The target was an EthD family reductase from Frankia, of which the sequence used here may represent a single domain. Its binding site combined a helical stretch, several strands and the adjoining loops into a largely nonpolar surface with a few charged residues.

Target sequence: MIRWTVFYPKTEGATFDHDYYRDKHIPVFAAALGRSDVEVTRGIDGPHEASATVTFDSLDELKAALAKLDFKFLADDLPNYSTVPGQVQVSETAG

Starting sequence of the 65-residue minibinder: SEEDRRELRRIFERVTRASRGASEEEIRRALKREMKAVLESMGLDEVQVNDEVVWFANFAFLLNQ

Predicted structure:
Amino acid sequence: MIRWTVFYPKTEGATFDHDYYRDKHIPVFAAALGRSDVEVTRGIDGPHEASATVTFDSLDELKAALAKLDFKFLADDLPNYSTVPGQVQVSETAG
Amino acid sequence: SEEDRRELRRIFERVTRASRGASEEEIRRALKREMKAVLESMGLDEVQVNDEVVWFANFAFLLNQ
């Protein structure tokens, strides 16, 4: 199982609009993937304000998903919810 | 524009091929260097450029694995 996560860092002076991200941005992202299972989090403690996670059965499935996303649209929407860029982590199940 | 998107694809493919064995960070720096002017001409500011380059670098890194 492959896990793809974007994290948004806590940075002094930075802001994050959790309602817009959950209610406006993520639905567009999910629709582009044909998914309804994007997991969105609000940070309670630690280095991140927010995250979104999607899981895939394989790296090939993840690559196919990335190939069809409109990266410009995603970046165009960023100012509506974040003053900082996202950071991506790709992980696989270790247990 | 569609022409700008084709230019980004050309840059992406060239940098991906040239960066086999490179880290995600090295790829991200190369992609930012090559794509910045095109992305700015498409209306993105520096924060948005950095965000889009993260997506491209992640994809390029995975394709090289």

The binder met this site mainly through its third helix. All structures and effects on binding described here were computed, not measured. Each trial was compared with the parent sequence, the best design up to that point, and its mutations were carried forward only where stated.

## Trial 1: N50S

Binder N50, in the third helix, lay against target P85 and was shortened to serine. With N50S, the target was predicted to be held far more weakly. The variant could not be placed reliably on the target, and one modest contact does not explain so large an effect.

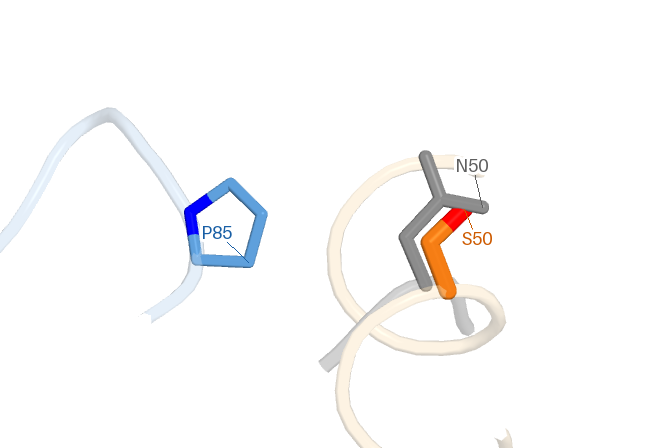
The N50S mutation beside target P85, with the old side chain in gray, the new one in orange and the target's residues in blue. Each close-up shows one of several predicted models, with close polar atoms joined by dashes; the description keeps to bonds found in a majority of the models.

## Trial 2: L44K

Lysine replaced L44, a binder loop residue that only grazed target A75 and D76. The L44K binder was expected to be looser than the parent sequence. K44 formed a salt bridge with target D76, but exposed charge pairs compete with water, and this one may not have compensated for losing the leucine.

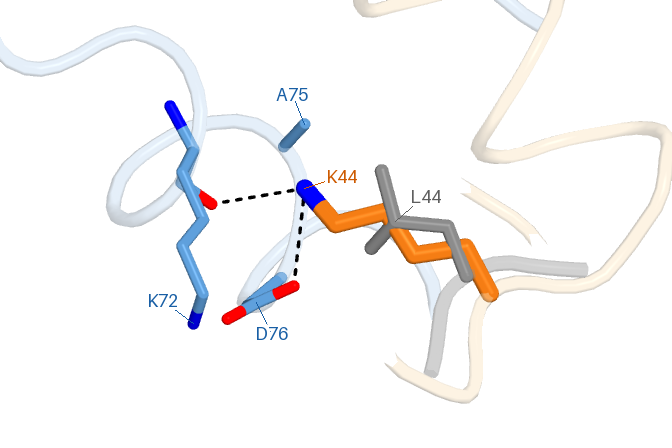
L44K near target K72, A75 and D76.

## Trial 3: V47F

Binder V47, which rested on target V84 from the third helix, was enlarged to phenylalanine. Predicted affinity fell relative to the parent sequence. The ring reached target L78, P79, T83, V84 and P85, but binder N50 lost target P85 and binder E52 lost target K72. The extra bulk may have shifted the helix.

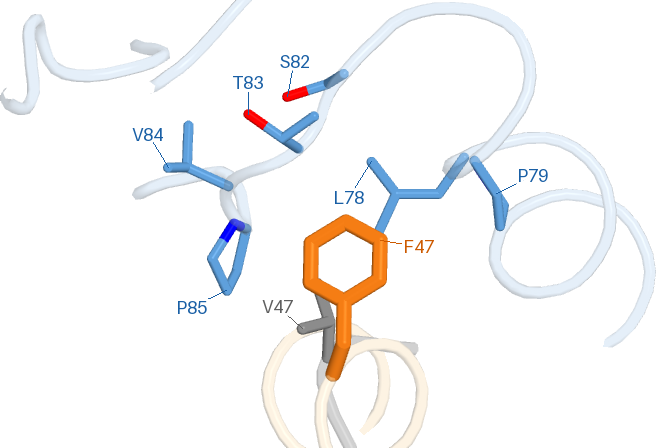
V47F among target L78, P79, T83, V84 and P85.

## Trial 4: D51F

Phenylalanine replaced binder D51, a third-helix residue that touched target L78 and P85 and hydrogen-bonded to the G86 backbone. The modelled complex was tighter than that of the parent sequence, and D51F was carried forward. The ring gave up the hydrogen bond but contacted target V6, Y8, L78, P85 and G86. This nonpolar pocket probably suited it better than a carboxylate, which is costly to remove from water.

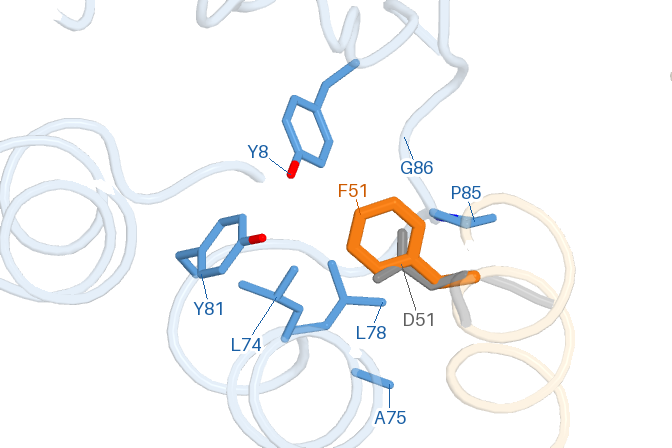
D51F with target Y8, L74, L78, P85 and G86.

## Trial 5: W55L

One turn along the helix, binder W55 contacted target W4, V6, F71 and L74 and was changed to leucine. With W55L, the target was predicted to be held far more tightly, and the mutation was retained. Leucine kept all these partners except V6, while binder F51 exchanged target Y8 for L74. The smaller side chain may have relieved crowding and let the neighbouring ring settle.

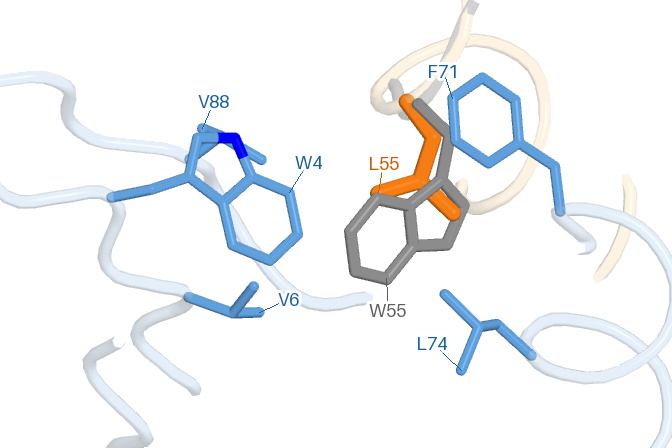
W55L facing target W4, V6, F71 and L74.

## Trial 6: Q48K

Binder Q48, early in the third helix, hydrogen-bonded to the backbone of target A75 and lay against A75 and P79. Its mutation to lysine was expected to give a looser binder. K48 touched target A75, D76 and P79 without the hydrogen bond, and binder V47, N50 and E52 each lost a contact. The glutamine amide probably helped to anchor this end of the helix.

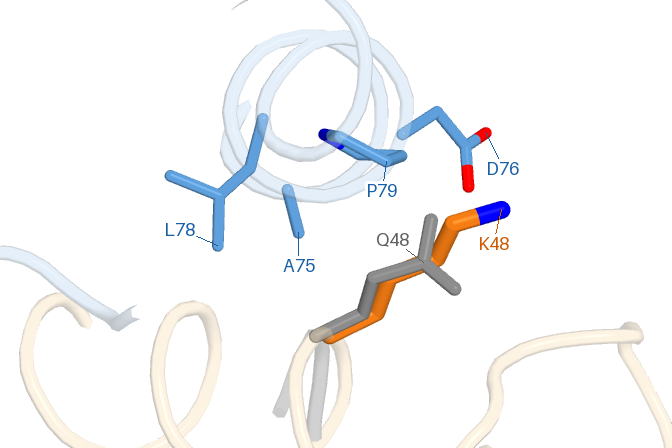
Q48K beside target A75, D76 and P79.

## Trial 7: F56A

Binder F56, which met target F71 from the third helix, was cut back to alanine. Predicted affinity stayed about level. Alanine still reached F71, suggesting that the ring was dispensable, although binder N50, E52 and V54 each lost a contact.

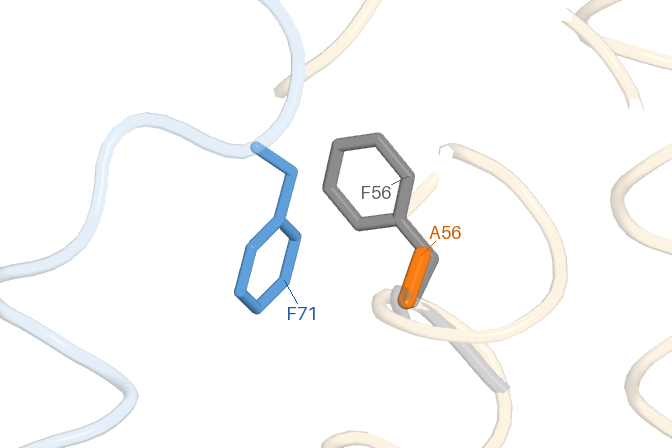
F56A next to target F71.

## Trial 8: E52F

Phenylalanine replaced binder E52, a third-helix residue lying on target F71 and A75. The modelled complex was about as tight as that of the parent sequence. Binder F52 and L44 both gained contact with target K72, while binder V54 lost target V88, so gains and losses may have cancelled.

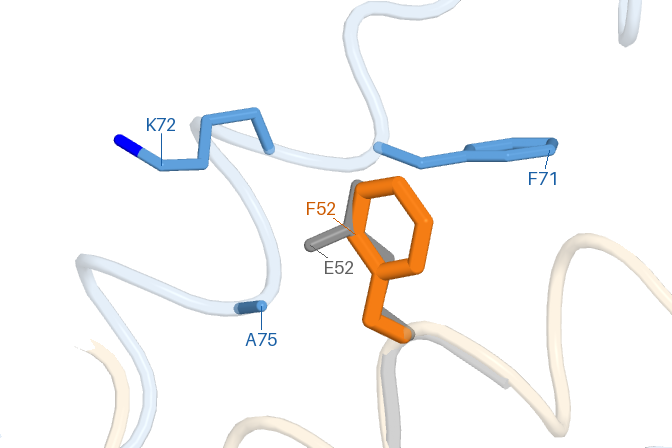
E52F against target F71, K72 and A75.

## Trial 9: F51L

Binder F51, seated among target V6, L74, L78, P85 and G86, was changed to leucine. With F51L, the predicted hold on the target was far weaker. No dependable binding arrangement emerged, but the result suggested that hydrophobicity could not substitute for the reach and flat shape of the ring.

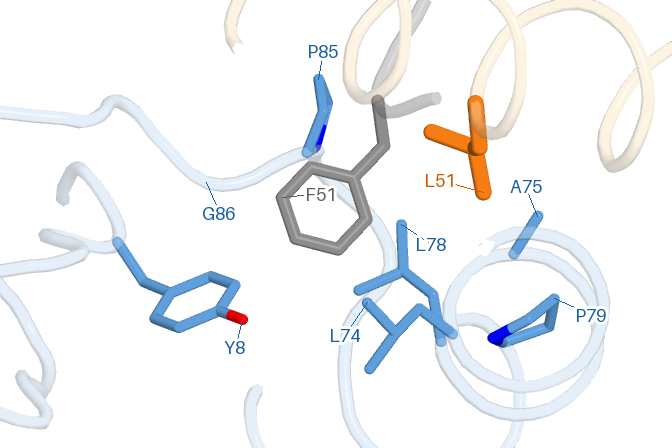
F51L among target L74, L78, P85 and G86.

## Trial 10: F51R+F59M

Arginine replaced binder F51 in the same pocket, and methionine replaced F59, which contacted target K63, L66, A67 and F71 farther along the helix. This binder was expected to be far looser than the parent sequence. Its position on the target was uncertain. Burying a charge in the pocket was a plausible cause, although the two mutations were not separated.

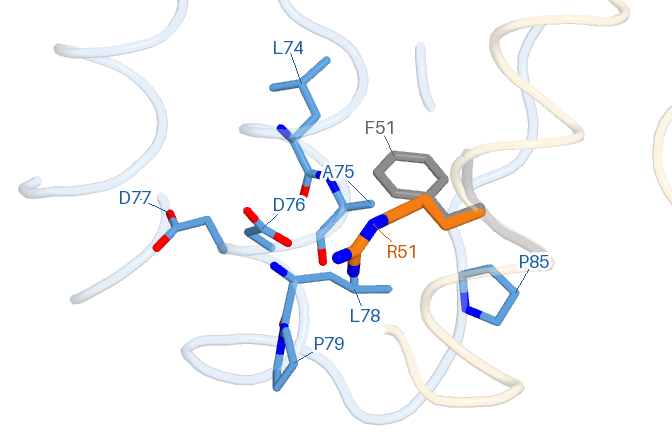
F51R near target L74, L78 and P85, with the variant superimposed on the earlier design's pose.

## Trial 11: M42A

Binder M42, in the second helix, leaned on target K72 and was reduced to alanine. Computed affinity was essentially unchanged. A42 made no persistent target contact, and binder N50 lost target P85, suggesting that both interactions were peripheral.

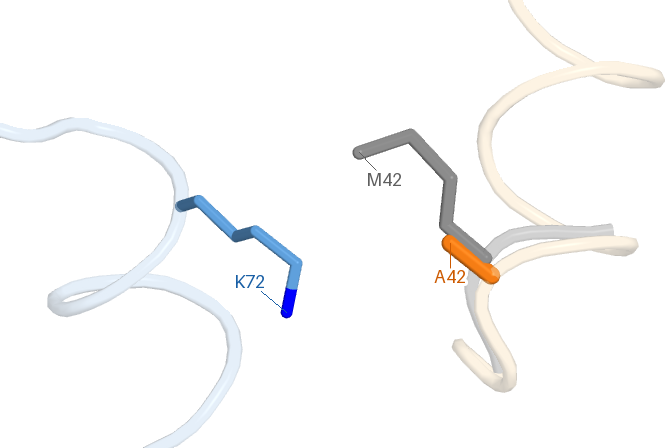
M42A near target K72.

## Trial 12: F59V

Valine replaced binder F59, whose ring spanned target K63, L66, A67 and F71. The modelled complex was far less tight than that of the parent sequence. V59 reached only L66 and F71, and binder L62 lost target V90. A short, β-branched residue with low helix propensity may have disturbed the seating of this end of the helix.

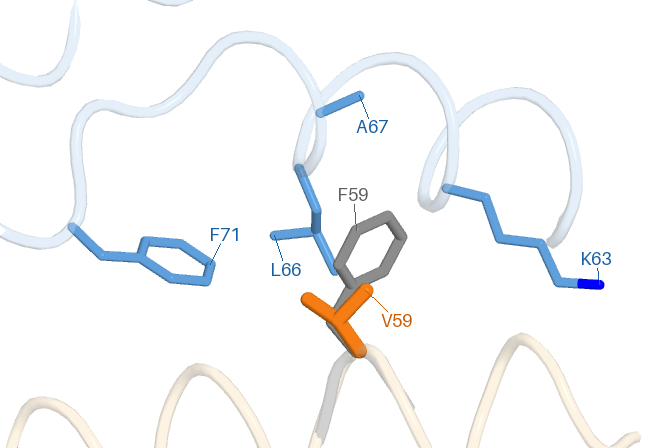
F59V facing target K63, L66, A67 and F71.

## Trial 13: E52L

Binder E52, still on target F71 and A75, was changed to leucine. With E52L, the target was predicted to be held about equally tightly. Binder L52 and L44 both gained target K72, as in the phenylalanine variant, so added nonpolar contact here appeared insufficient by itself.

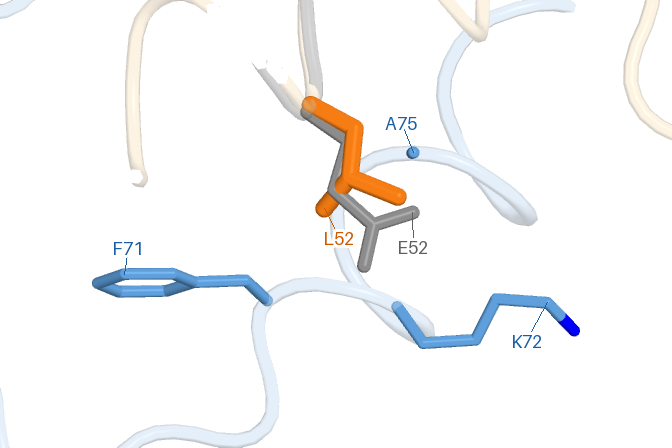
E52L beside target F71, K72 and A75.

## Trial 14: E52Y+F56A

Binder E52, on target F71 and A75, became tyrosine, while binder F56, also on F71, became alanine. The resulting binder was expected to be tighter, and both mutations were carried forward. Y52 covered target F71, K72 and A75, and A56 kept F71. Binder L44 gained target K72, and binder V54 lost target V88. F56A alone had been neutral and E52Y was not tested alone, but alanine may have made room for a ring one turn away.

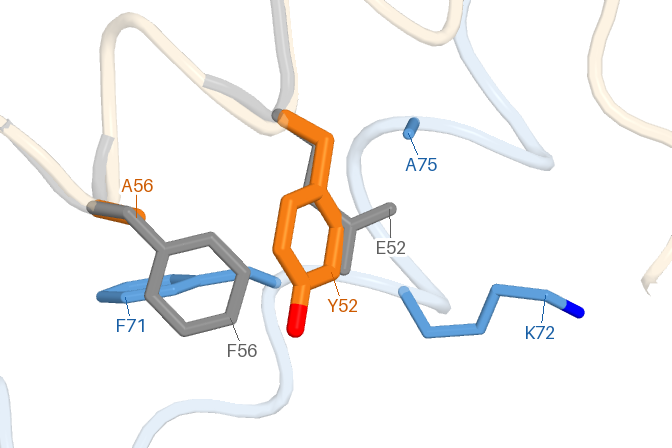
E52Y+F56A around target F71, K72 and A75.

## Trial 15: R5V+L55I

Valine replaced binder R5, a first-helix residue that formed a salt bridge with target D70 and touched K72. Isoleucine replaced binder L55, which contacted target W4, F71 and L74. Predicted affinity remained about level. V5 had no lasting target contact and I55 lost W4, while binder L44 and V54 gained target A75 and V88, respectively. The salt bridge seemed dispensable, though these gains may have masked a cost.

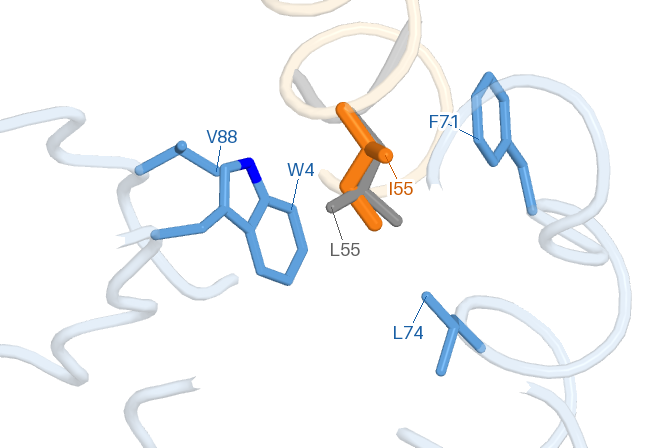
L55I with target W4, F71, L74 and V88.

## Trial 16: F59E+L63M

Binder F59, on target K63, L66, A67 and F71, became glutamate, and binder L63, which brushed target K63 near the helix end, became methionine. The modelled complex was about as tight as that of the parent sequence. M63 remained marginal, and E59 touched only target L66 and F71, just as valine had. These contacts did not explain the different outcomes, which might reflect the higher helix propensity of glutamate, the second mutation or the changed parent sequence.

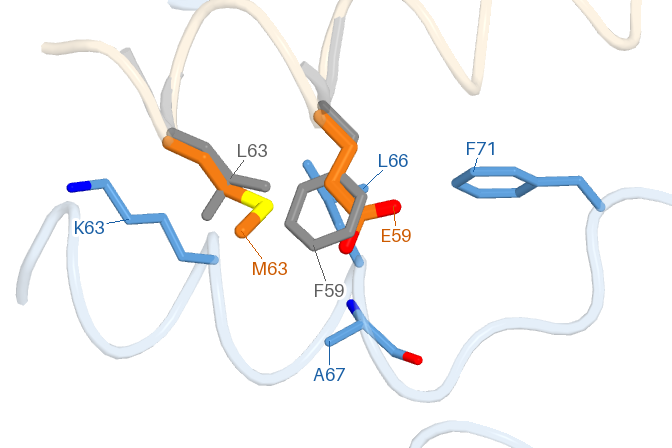
F59E+L63M near target K63, L66, A67 and F71.

## Trial 17: Y52F

Binder Y52, lying across target F71, K72 and A75, was changed to phenylalanine. With Y52F, the predicted hold on the target was about the same. All these contacts persisted, implying that the hydroxyl contributed little. Since E52F had been neutral beside binder F56, the result supported a joint effect of a ring at 52 and alanine at 56.

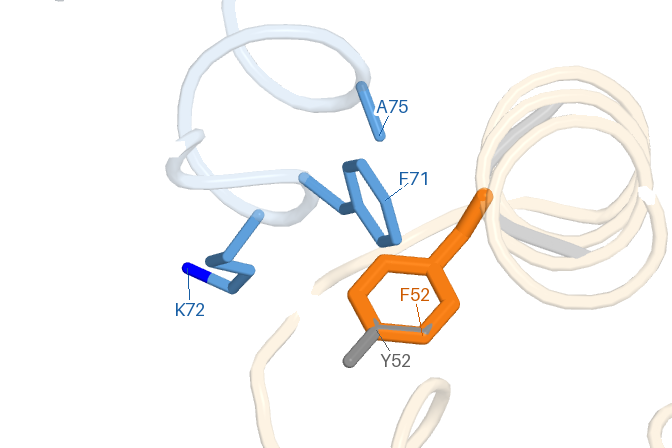
Y52F against target F71, K72 and A75.

## Trial 18: V47A

Alanine replaced binder V47, which now contacted target V84 and P85. The V47A binder was expected to be on par with the parent sequence. A47 only skimmed target L78, T83 and P85, while binder V54 regained target V88. This position seemed to tolerate trimming better than enlargement.

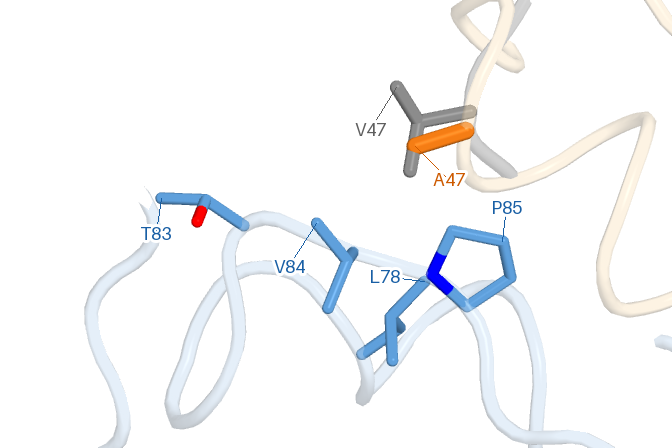
V47A beside target L78, T83, V84 and P85.

## Trial 19: F51Y+L62V

Tyrosine replaced binder F51 among target V6, L74, L78, P85 and G86. Valine replaced binder L62, which touched target L62, K63 and V90 late in the third helix and made a backbone hydrogen bond to K63. Computed affinity stayed about level. Y51 kept the pocket contacts and added a hydrogen bond to target Y8. V62 exchanged target V90 for L59 and lost its hydrogen bond, while binder L63 settled against target K63. The mutations may have been individually neutral or may have offset each other.

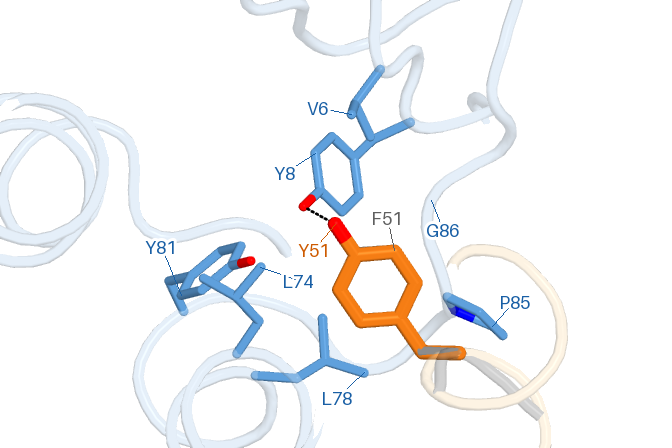
F51Y among target V6, Y8, L74, L78, P85 and G86.

## The resulting design

The best design was that of trial 14, which carried D51F+E52Y+W55L+F56A and was predicted to bind far more tightly than the start, with a confidently modelled interface.

Final sequence: SEEDRRELRRIFERVTRASRGASEEEIRRALKREMKAVLESMGLDEVQVNFYVVLAANFAFLLNQ

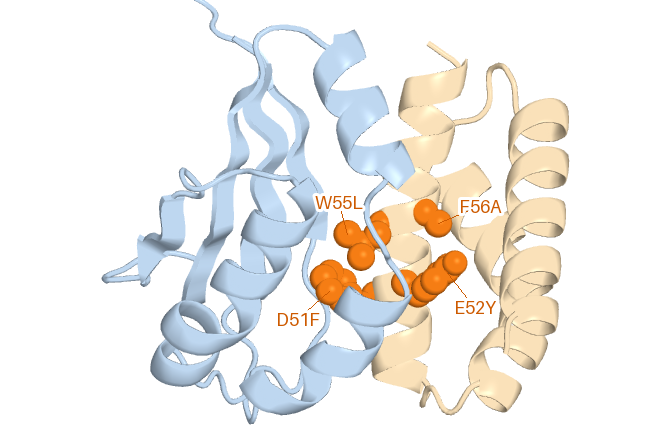
The whole final complex, with the target in pale blue, the binder in pale orange and the side chains that differ from the start as orange spheres.

The predictions favored a third helix whose nonpolar face was sized to the site. Binder position 51 did best with an aromatic ring in the pocket of target V6, L74, L78 and P85, and position 55 with a medium aliphatic residue against target F71 and L74. A ring at binder position 52 was favored together with alanine at 56. The predictions also supported keeping binder Q48 with its hydrogen bond to the target backbone, along with L44, N50 and F59, although glutamate at 59 was tolerated alongside L63M. Binder R5 and M42 appeared to matter less. The choices to avoid, on these predictions, were leucine and probably arginine at 51, valine at 59, serine at 50, lysine at 44 or 48, and the bulk of phenylalanine at 47 or tryptophan at 55.